Side-chain swaps in a minibinder against a Deinococcus MarR family regulator

The binder covers an arginine-rich surface of helices and loops on a DNA-binding MarR family transcriptional regulator from Deinococcus. It is a 93-residue minibinder that meets this surface with its first two helices. All structures and binding outcomes here come from computational prediction, and none from an experiment.

Target sequence: MSRVLTQAEARVLRALRDGAELTRHTRVERGPYYLMQGRRLSMPLVKQLEEKRLIAPDQSRGSTTTSYTLTPAGHEALEDLQEG

Starting binder: MTVKELFEREKAGFKRDLFEDGTESIEDGKPPENSDFKNAEDTYLDAILDDAEDAGIKLTKADKRWIKTEFGKVKREFLRKHGLTLADLKENQ

Structure prediction before any mutation:
């Protein structure tokens, strides 16, 4: 299966590998938004990473916040990227 | 608080996101993707809506159009800096 990553995707995965926190924040009247290191990430970017199973939501800490983790597939994708 | 002030709060992040993705593509010898601009615009408009809600300000349709016009100015600034036109952008994927 192809592990082609865009530059934006690779940047997120490397940040997660290096210990950055990616969080989803739910809101009453609008869909969720995503933050990493104080920076908004686009919904399509995060959804793409989830669809590829490179990241996955972790347990919620609060009522409106969920953290994400890098999956084993995500780690492998980064290792493959550095080889190319 | 004005719509201009709301935009200015988010402008730096929008510019950073847009320029990071666009500059990396150019350094790799590839055209920047139009979807990167659109995704950044949608993301930062949503952030401005949150800032407005927190400030108790209701943005009109005209305000939202003005904000999108201002994002367009930043996009054209990036393109001009790199000698590019809209036609040089890669199609959405």
């Amino acid at each position: 299966m192809s592990r082609v990553l865009t530059q934006a995707e690779a940047r997120v995965l490397r940040a997660l590998r290096d210990g950055a926190e990616l969080t989803r924040h739910t809101r009453v009247e609008r869909g969720p938004y995503y933050l990493m290191q104080g920076r908004r990430l686009s919904m399509p970017l995060v959804k793409q990473l989830e669809e590829k199973r490179l990241i996955a939501p972790d347990q919620s800490r609060g009522s409106t916040t969920t953290s994400y983790t890098l999956t084993p597939a995500g780690h492998e994708a980064l290792e493959d990227l550095q080889e190319g | 608080m004005t719509v201009k002030e709301l935009f200015e709060r988010e402008k730096a992040g929008f510019k950073r996101d847009l320029f990071e993705d666009g500059t990396e593509s150019i350094e790799d010898g590839k055209p920047p993707e139009n979807s990167d601009f659109k995704n950044a615009e949608d993301t930062y408009l949503d952030a401005i809506l949150d800032d407005a809600e927190d400030a108790g300000i209701k943005l009109t349709k005209a305000d939202k159009r003005w904000i999108k016009t201002e994002f367009g100015k930043v996009k054209r600034e990036f393109l001009r800096k790199h000698g590019l036109t809209l036609a040089d952008l890669k199609e959405n994927q």

Binder helix 1 lies against target Gln7, Arg11 and Arg39, while helix 2 meets target Arg27, Arg30, Arg40, Ser42 and Pro44. Each design is made from and compared with the template, meaning the best binder so far.

Design 1. N39W replaces Asn39 of binder helix 2, which rests against target Ser42 and Pro44. Predicted binding is much weaker, and the swap is dropped. The variant cannot be placed reliably on the target, possibly because an indole ring is too large for the space the small amide occupies.

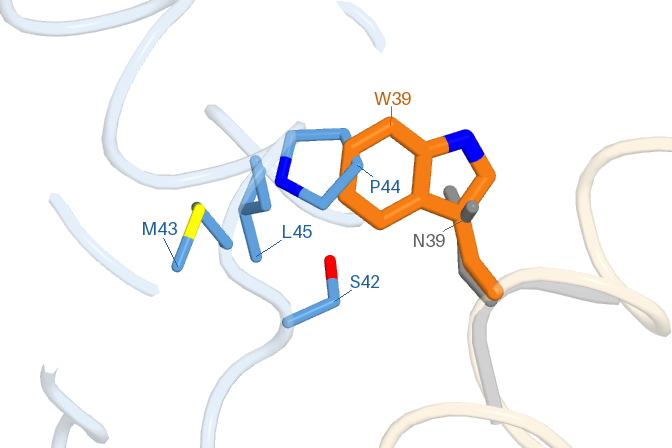
N39W overlaid on the template's pose near target Ser42, Met43, Pro44 and Leu45, with the old side chain gray, the new one orange and target residues blue. The close-ups each come from a single predicted structure, whose polar contacts are dashed; the text goes by what most predictions agree on, which may be fewer bonds.

Design 2. R16K changes a helix 1 arginine that lies against the like-charged target Arg39, and D46N changes a helix 2 aspartate that forms salt bridges with target Arg27, Arg30 and Arg40. Predicted affinity falls sharply, so the template stays. No dependable binding geometry emerges. Removing a negative charge from among these arginines is the likelier cause, though the swaps are not tested separately.

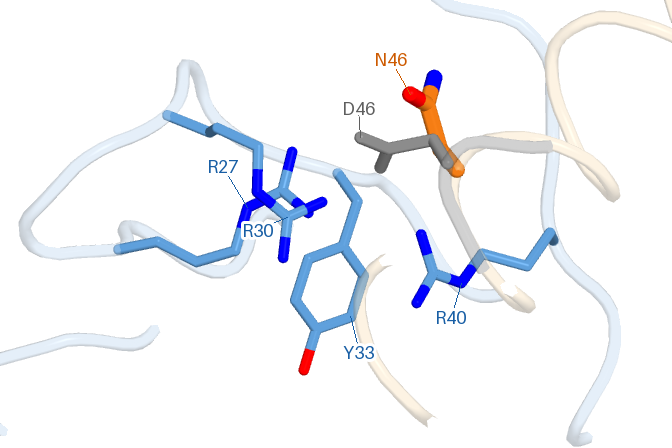
D46N overlaid on the template's pose, with target Arg27, Arg30, Tyr33 and Arg40.

Design 3. L59I alters a binder loop leucine that has no lasting contact with the target. Predicted affinity is about the same, and leucine is retained. Isoleucine finds no partner either, as might be expected of a conservative swap outside the interface.

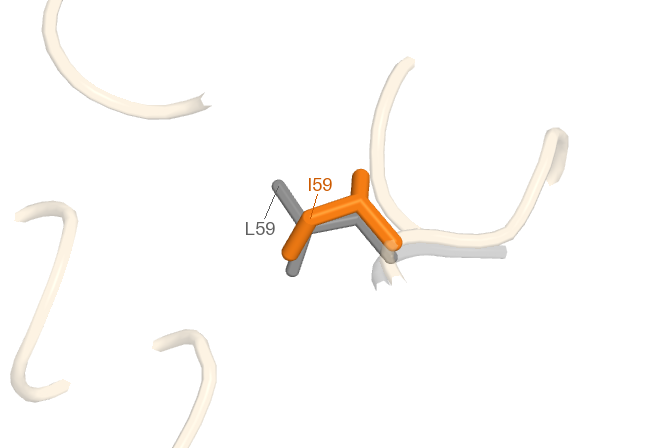
L59I, with no target residue near enough to draw.

Design 4. D28S and Y44D are made together. In the binder, Asp28 of helix 1 hydrogen-bonds to target Gln7, and Tyr44 of helix 2 only grazes target Arg40. This design is expected to be a much weaker binder and is set aside. Its placement is uncertain, and the loss of either the aspartate's hydrogen bond or the aromatic ring could be responsible.

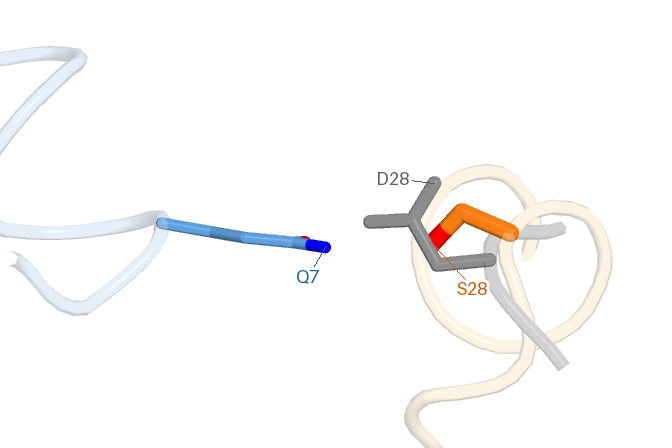
D28S overlaid on the template's pose beside target Gln7.

Design 5. D17S removes the salt bridge from helix 1 to target Arg39, and D50I removes those from helix 2 to target Arg27, Arg30 and Arg40. Predicted affinity decreases, and neither swap is kept. The complex has no well-defined arrangement. A hydrocarbon side chain probably suits the arginine cluster poorly, although the serine may contribute too.

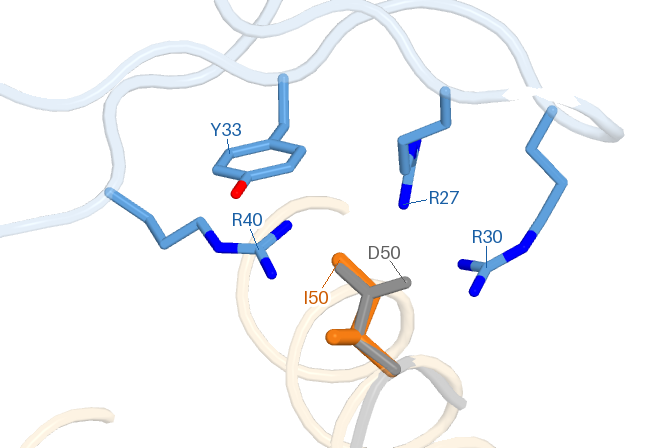
D50I overlaid on the template's pose among target Arg27, Arg30, Tyr33 and Arg40.

Design 6. E24T and S25N alter neighbours in helix 1. Binder Glu24 touches target Gln7 and pairs with target Arg11, while Ser25 just brushes that glutamine. Predicted binding is essentially unchanged, and the template stands. Thr24 still touches the glutamine but lacks the salt bridge, and Asn25 makes no steady contact, suggesting that this bridge is dispensable here.

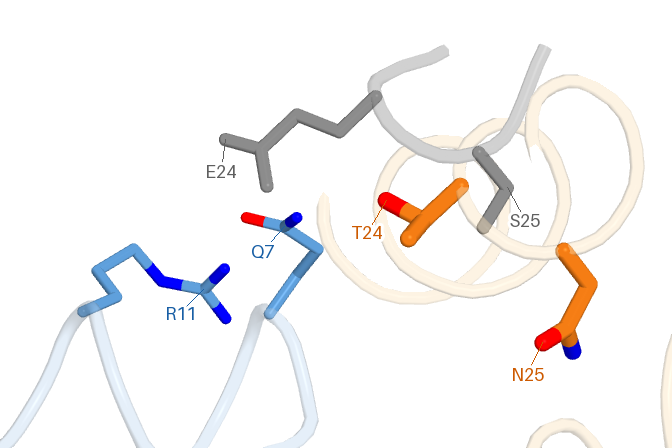
E24T and S25N with target Gln7 and Arg11.

Design 7. L49E puts an acid in place of a helix 2 leucine that hardly reaches target Arg30. Predicted affinity holds roughly level, so the swap is not adopted. Glu49 forms a salt bridge with that arginine, and binder Glu24 gains one with target Arg14. However, binder Glu53 now sits near target Glu29, and their repulsion may offset the gains.

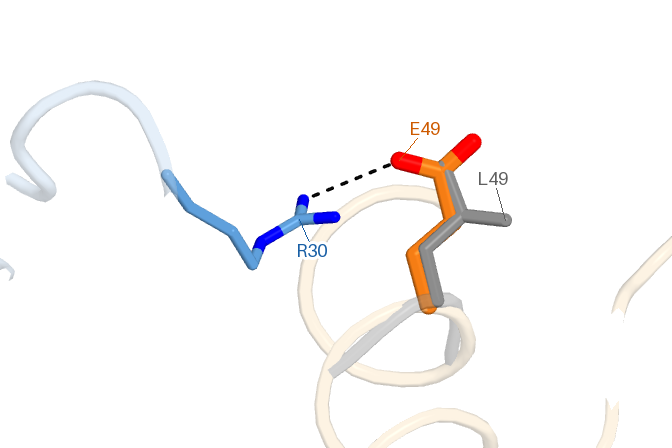
L49E beside target Arg30, with the old binder overlaid on the new pose.

Design 8. D17Q exchanges the helix 1 aspartate paired with target Arg39 for a longer, neutral amide. Predicted binding is stronger, and this design becomes the template. Gln17 only skims target Arg40, but the binder shifts, so that its Ser25 hydrogen-bonds to target Gln7 and its loop residue Glu33 settles against that glutamine and bonds to its backbone. These gains plausibly outweigh the contacts lost, which include binder Asn39 with target Pro44 and the salt bridge from binder Asp46 to target Arg27.

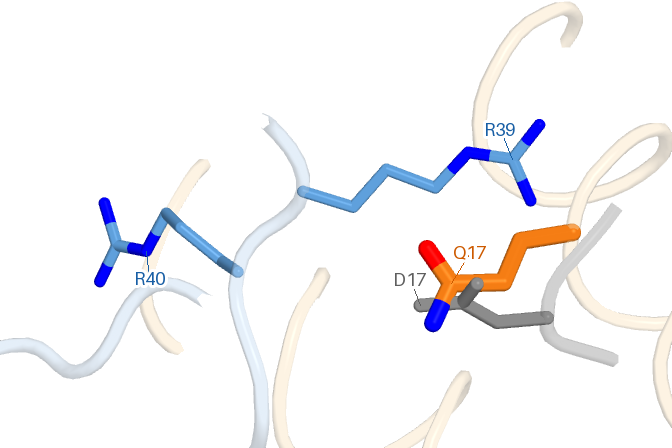
D17Q with target Arg39 and Arg40.

Design 9. E33I replaces the loop glutamate now bonded to the backbone of target Gln7. E53H replaces a helix 2 glutamate that pairs with target Arg30 and lies near target Glu29. Together they are expected to reduce affinity greatly, and both are discarded. No reliable pose is found. Each swap removes a carboxylate with a polar partner, so either could account for the decline.

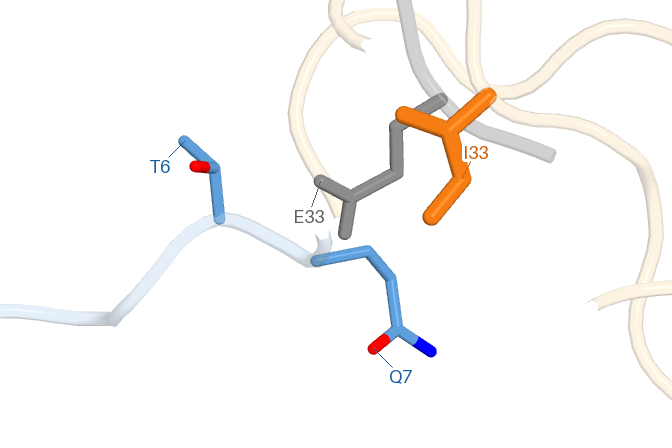
E33I with target Thr6 and Gln7.

Design 10. E20F and D21A make helix 1 more hydrophobic, where Glu20 forms a salt bridge with target Arg39 and Asp21 lightly touches target Arg11. Predicted affinity falls steeply, leaving the template as it is. The variant has no clear position on the target, perhaps because this helix needs negative charge opposite the arginines.

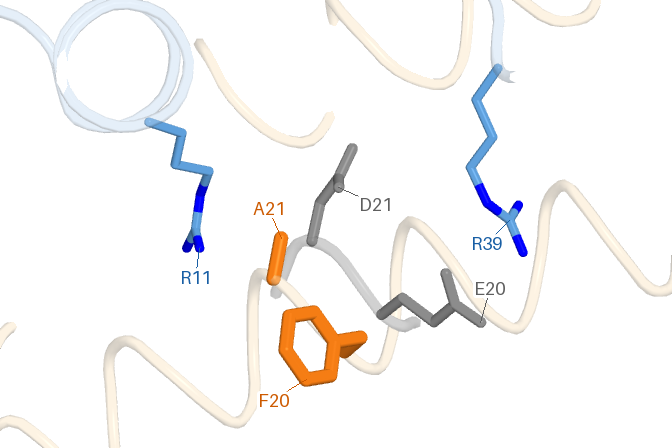
E20F and D21A with target Arg11 and Arg39.

Design 11. D42H and A47M both lie in helix 2, where Asp42 rests on target Ser42 and Ala47 scarcely reaches target Arg40. Predicted affinity rises, and both swaps enter the template. His42 lies against target Pro44, and Met47 against target Arg40. Binder Glu33 also gains contact with target Thr6, while binder Asp36 trades a hydrogen bond to target Gln7 for one to the backbone of target Ala8. The larger side chains probably fill the interface better, though neither can be credited alone.

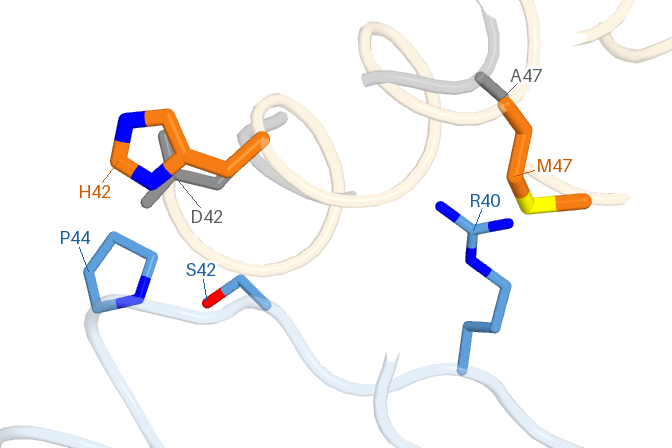
D42H and A47M with target Arg40, Ser42 and Pro44.

Design 12. E33V changes only the loop glutamate, which touches target Thr6 and Gln7 and bonds to the latter's backbone. The result is expected to be a far weaker binder, so glutamate stays. Valine makes no steady contact, and binder Pro31, Ser35 and Asn39 lose contacts too, although binder Asp36 regains its bond to target Gln7. The glutamate appears to anchor the loop in a way that a short, nonpolar side chain cannot.

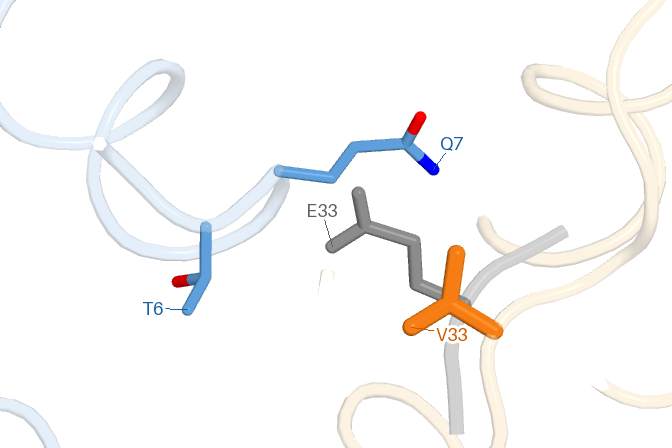
E33V with target Thr6 and Gln7.

Design 13. S35A and D46E modify helix 2, where Ser35 sits against target Thr6 and Asp46 now has only marginal contact with target Arg40. The pair is expected to enhance affinity and is carried forward. Ala35 keeps the threonine contact, while Glu46 forms a salt bridge with target Arg40, touches target Ser42 and hydrogen-bonds to the backbone of target Met43. Elsewhere in the binder, Asp36 gains a hydrogen bond to target Gln7, and Pro31 and Asn39 lose hydrogen bonds. The longer reach of glutamate is a likely explanation, but the alanine may also help.

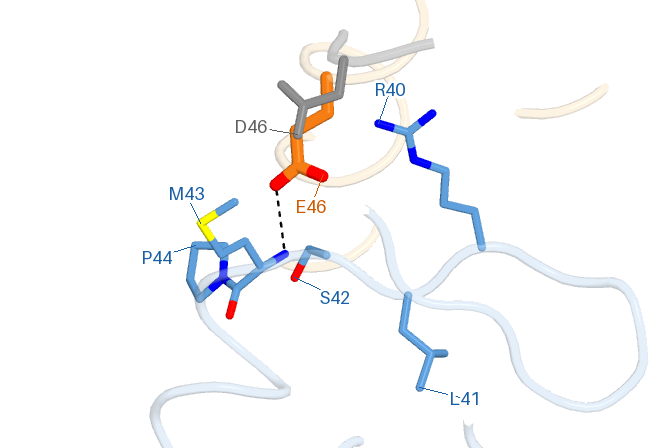
D46E with target Arg40, Ser42 and Met43.

Design 14. K30E reverses the charge of a binder loop lysine that has no steady partner on the target. Predicted binding is weaker, and lysine is kept. Glu30 only brushes target Gln7, and binder Asp36 loses its hydrogen bond to that residue. The added acid may disturb the polar network around the glutamine.

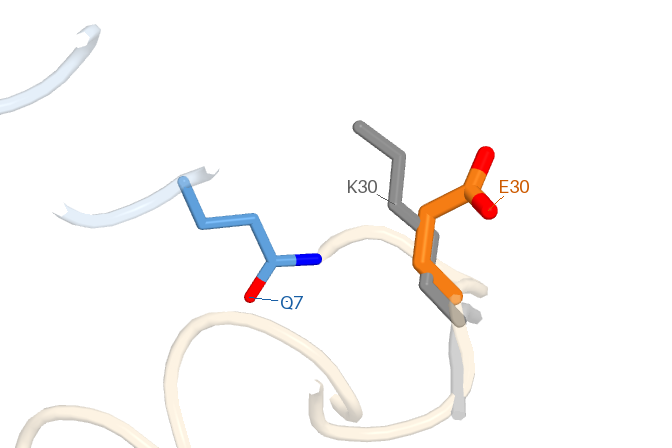
K30E beside target Gln7.

Design 15. E24D shortens the helix 1 glutamate that pairs with target Arg11 and Arg14. E46R reverses the charge of the helix 2 glutamate engaging target Arg40, Ser42 and Met43. Predicted affinity decreases greatly, and the template is retained. No trustworthy pose results. Repulsion between the new arginine and target Arg40 is a reasonable suspect, especially as position 24 tolerates threonine in design 6.

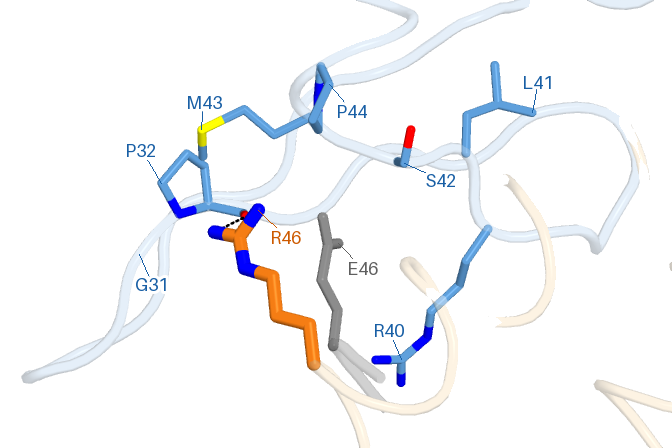
E46R with nearby target residues, including Arg40, Ser42 and Met43.

Design 16. E33T replaces the loop glutamate bonded to the backbone of target Gln7, and A35G removes the helix 2 methyl group resting on target Thr6. Predicted binding is far weaker, and neither swap is adopted. Thr33 touches the glutamine without the backbone bond, Gly35 merely grazes target Ala8, and binder Asp36 loses its bonds to both of those residues. Threonine may be too short, and glycine may loosen the helix.

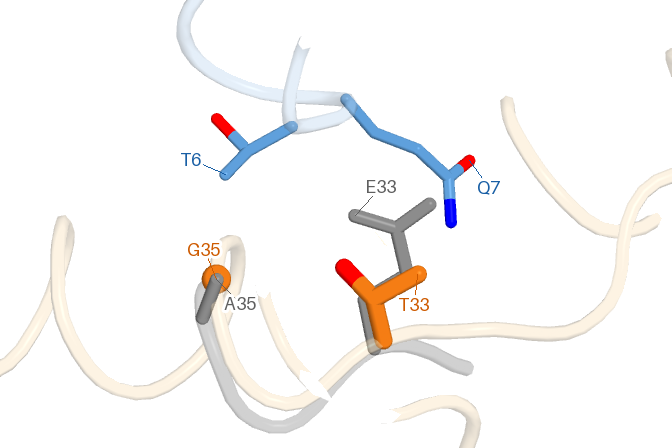
E33T and A35G with target Thr6 and Gln7.

Design 17. Y44H puts a smaller, more polar ring in place of a helix 2 tyrosine with no persistent target contact. Predicted affinity falls a long way, and tyrosine stays. The variant cannot be positioned with confidence, and interface contacts do not explain why. Taken with design 4, the result suggests that the tyrosine may support the binder's own fold.

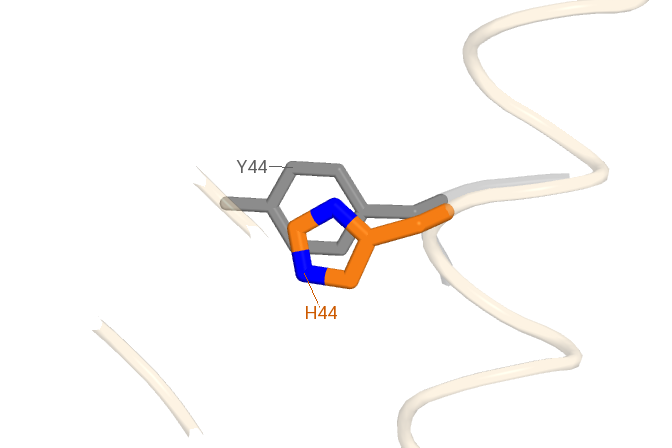
Y44H overlaid on the template's pose, with no target residue near enough to draw.

The best binder overall is design 13, which carries D17Q, S35A, D42H, D46E and A47M. Its interface is modelled with confidence, and its predicted binding is much stronger than that of the starting binder.

Final binder: MTVKELFEREKAGFKRQLFEDGTESIEDGKPPENADFKNAEHTYLEMILDDAEDAGIKLTKADKRWIKTEFGKVKREFLRKHGLTLADLKENQ

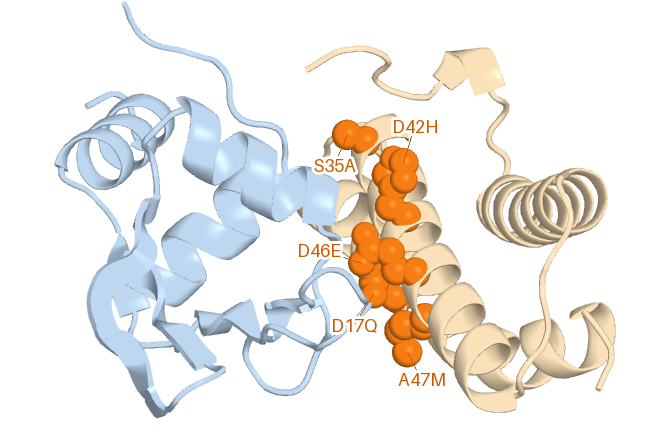
The whole final complex, with the target pale blue, the binder pale orange and side chains that differ from the start as orange spheres.

Against this target, the predictions favor acidic side chains placed within reach of the arginines. In binder helix 2, Glu46 pairs with target Arg40, Asp50 with target Arg27, Arg30 and Arg40, and Glu53 and Asp54 with target Arg30. In helix 1, Asp21 and Glu24 meet target Arg11, although the acid at 24 is dispensable in the starting binder. Charge alone is not enough: neutral glutamine, which ends up hydrogen-bonded to target Arg39, is preferred to aspartate at binder position 17, and extra acids at 30 and 49 bring no benefit.

The predictions also favor hydrogen bonds around target Gln7 from binder Ser25, Glu33 and Asp36, with the clearest evidence for Glu33. Binder Ala35, His42 and Met47 add packing against target Thr6, Pro44 and Arg40, respectively. The binder changes to avoid are tryptophan at 39, short branched residues at 33 and loss of Tyr44. Paired swaps also argue, less directly, against glycine at 35 and against removing the acids at 20, 21, 46, 50 and 53.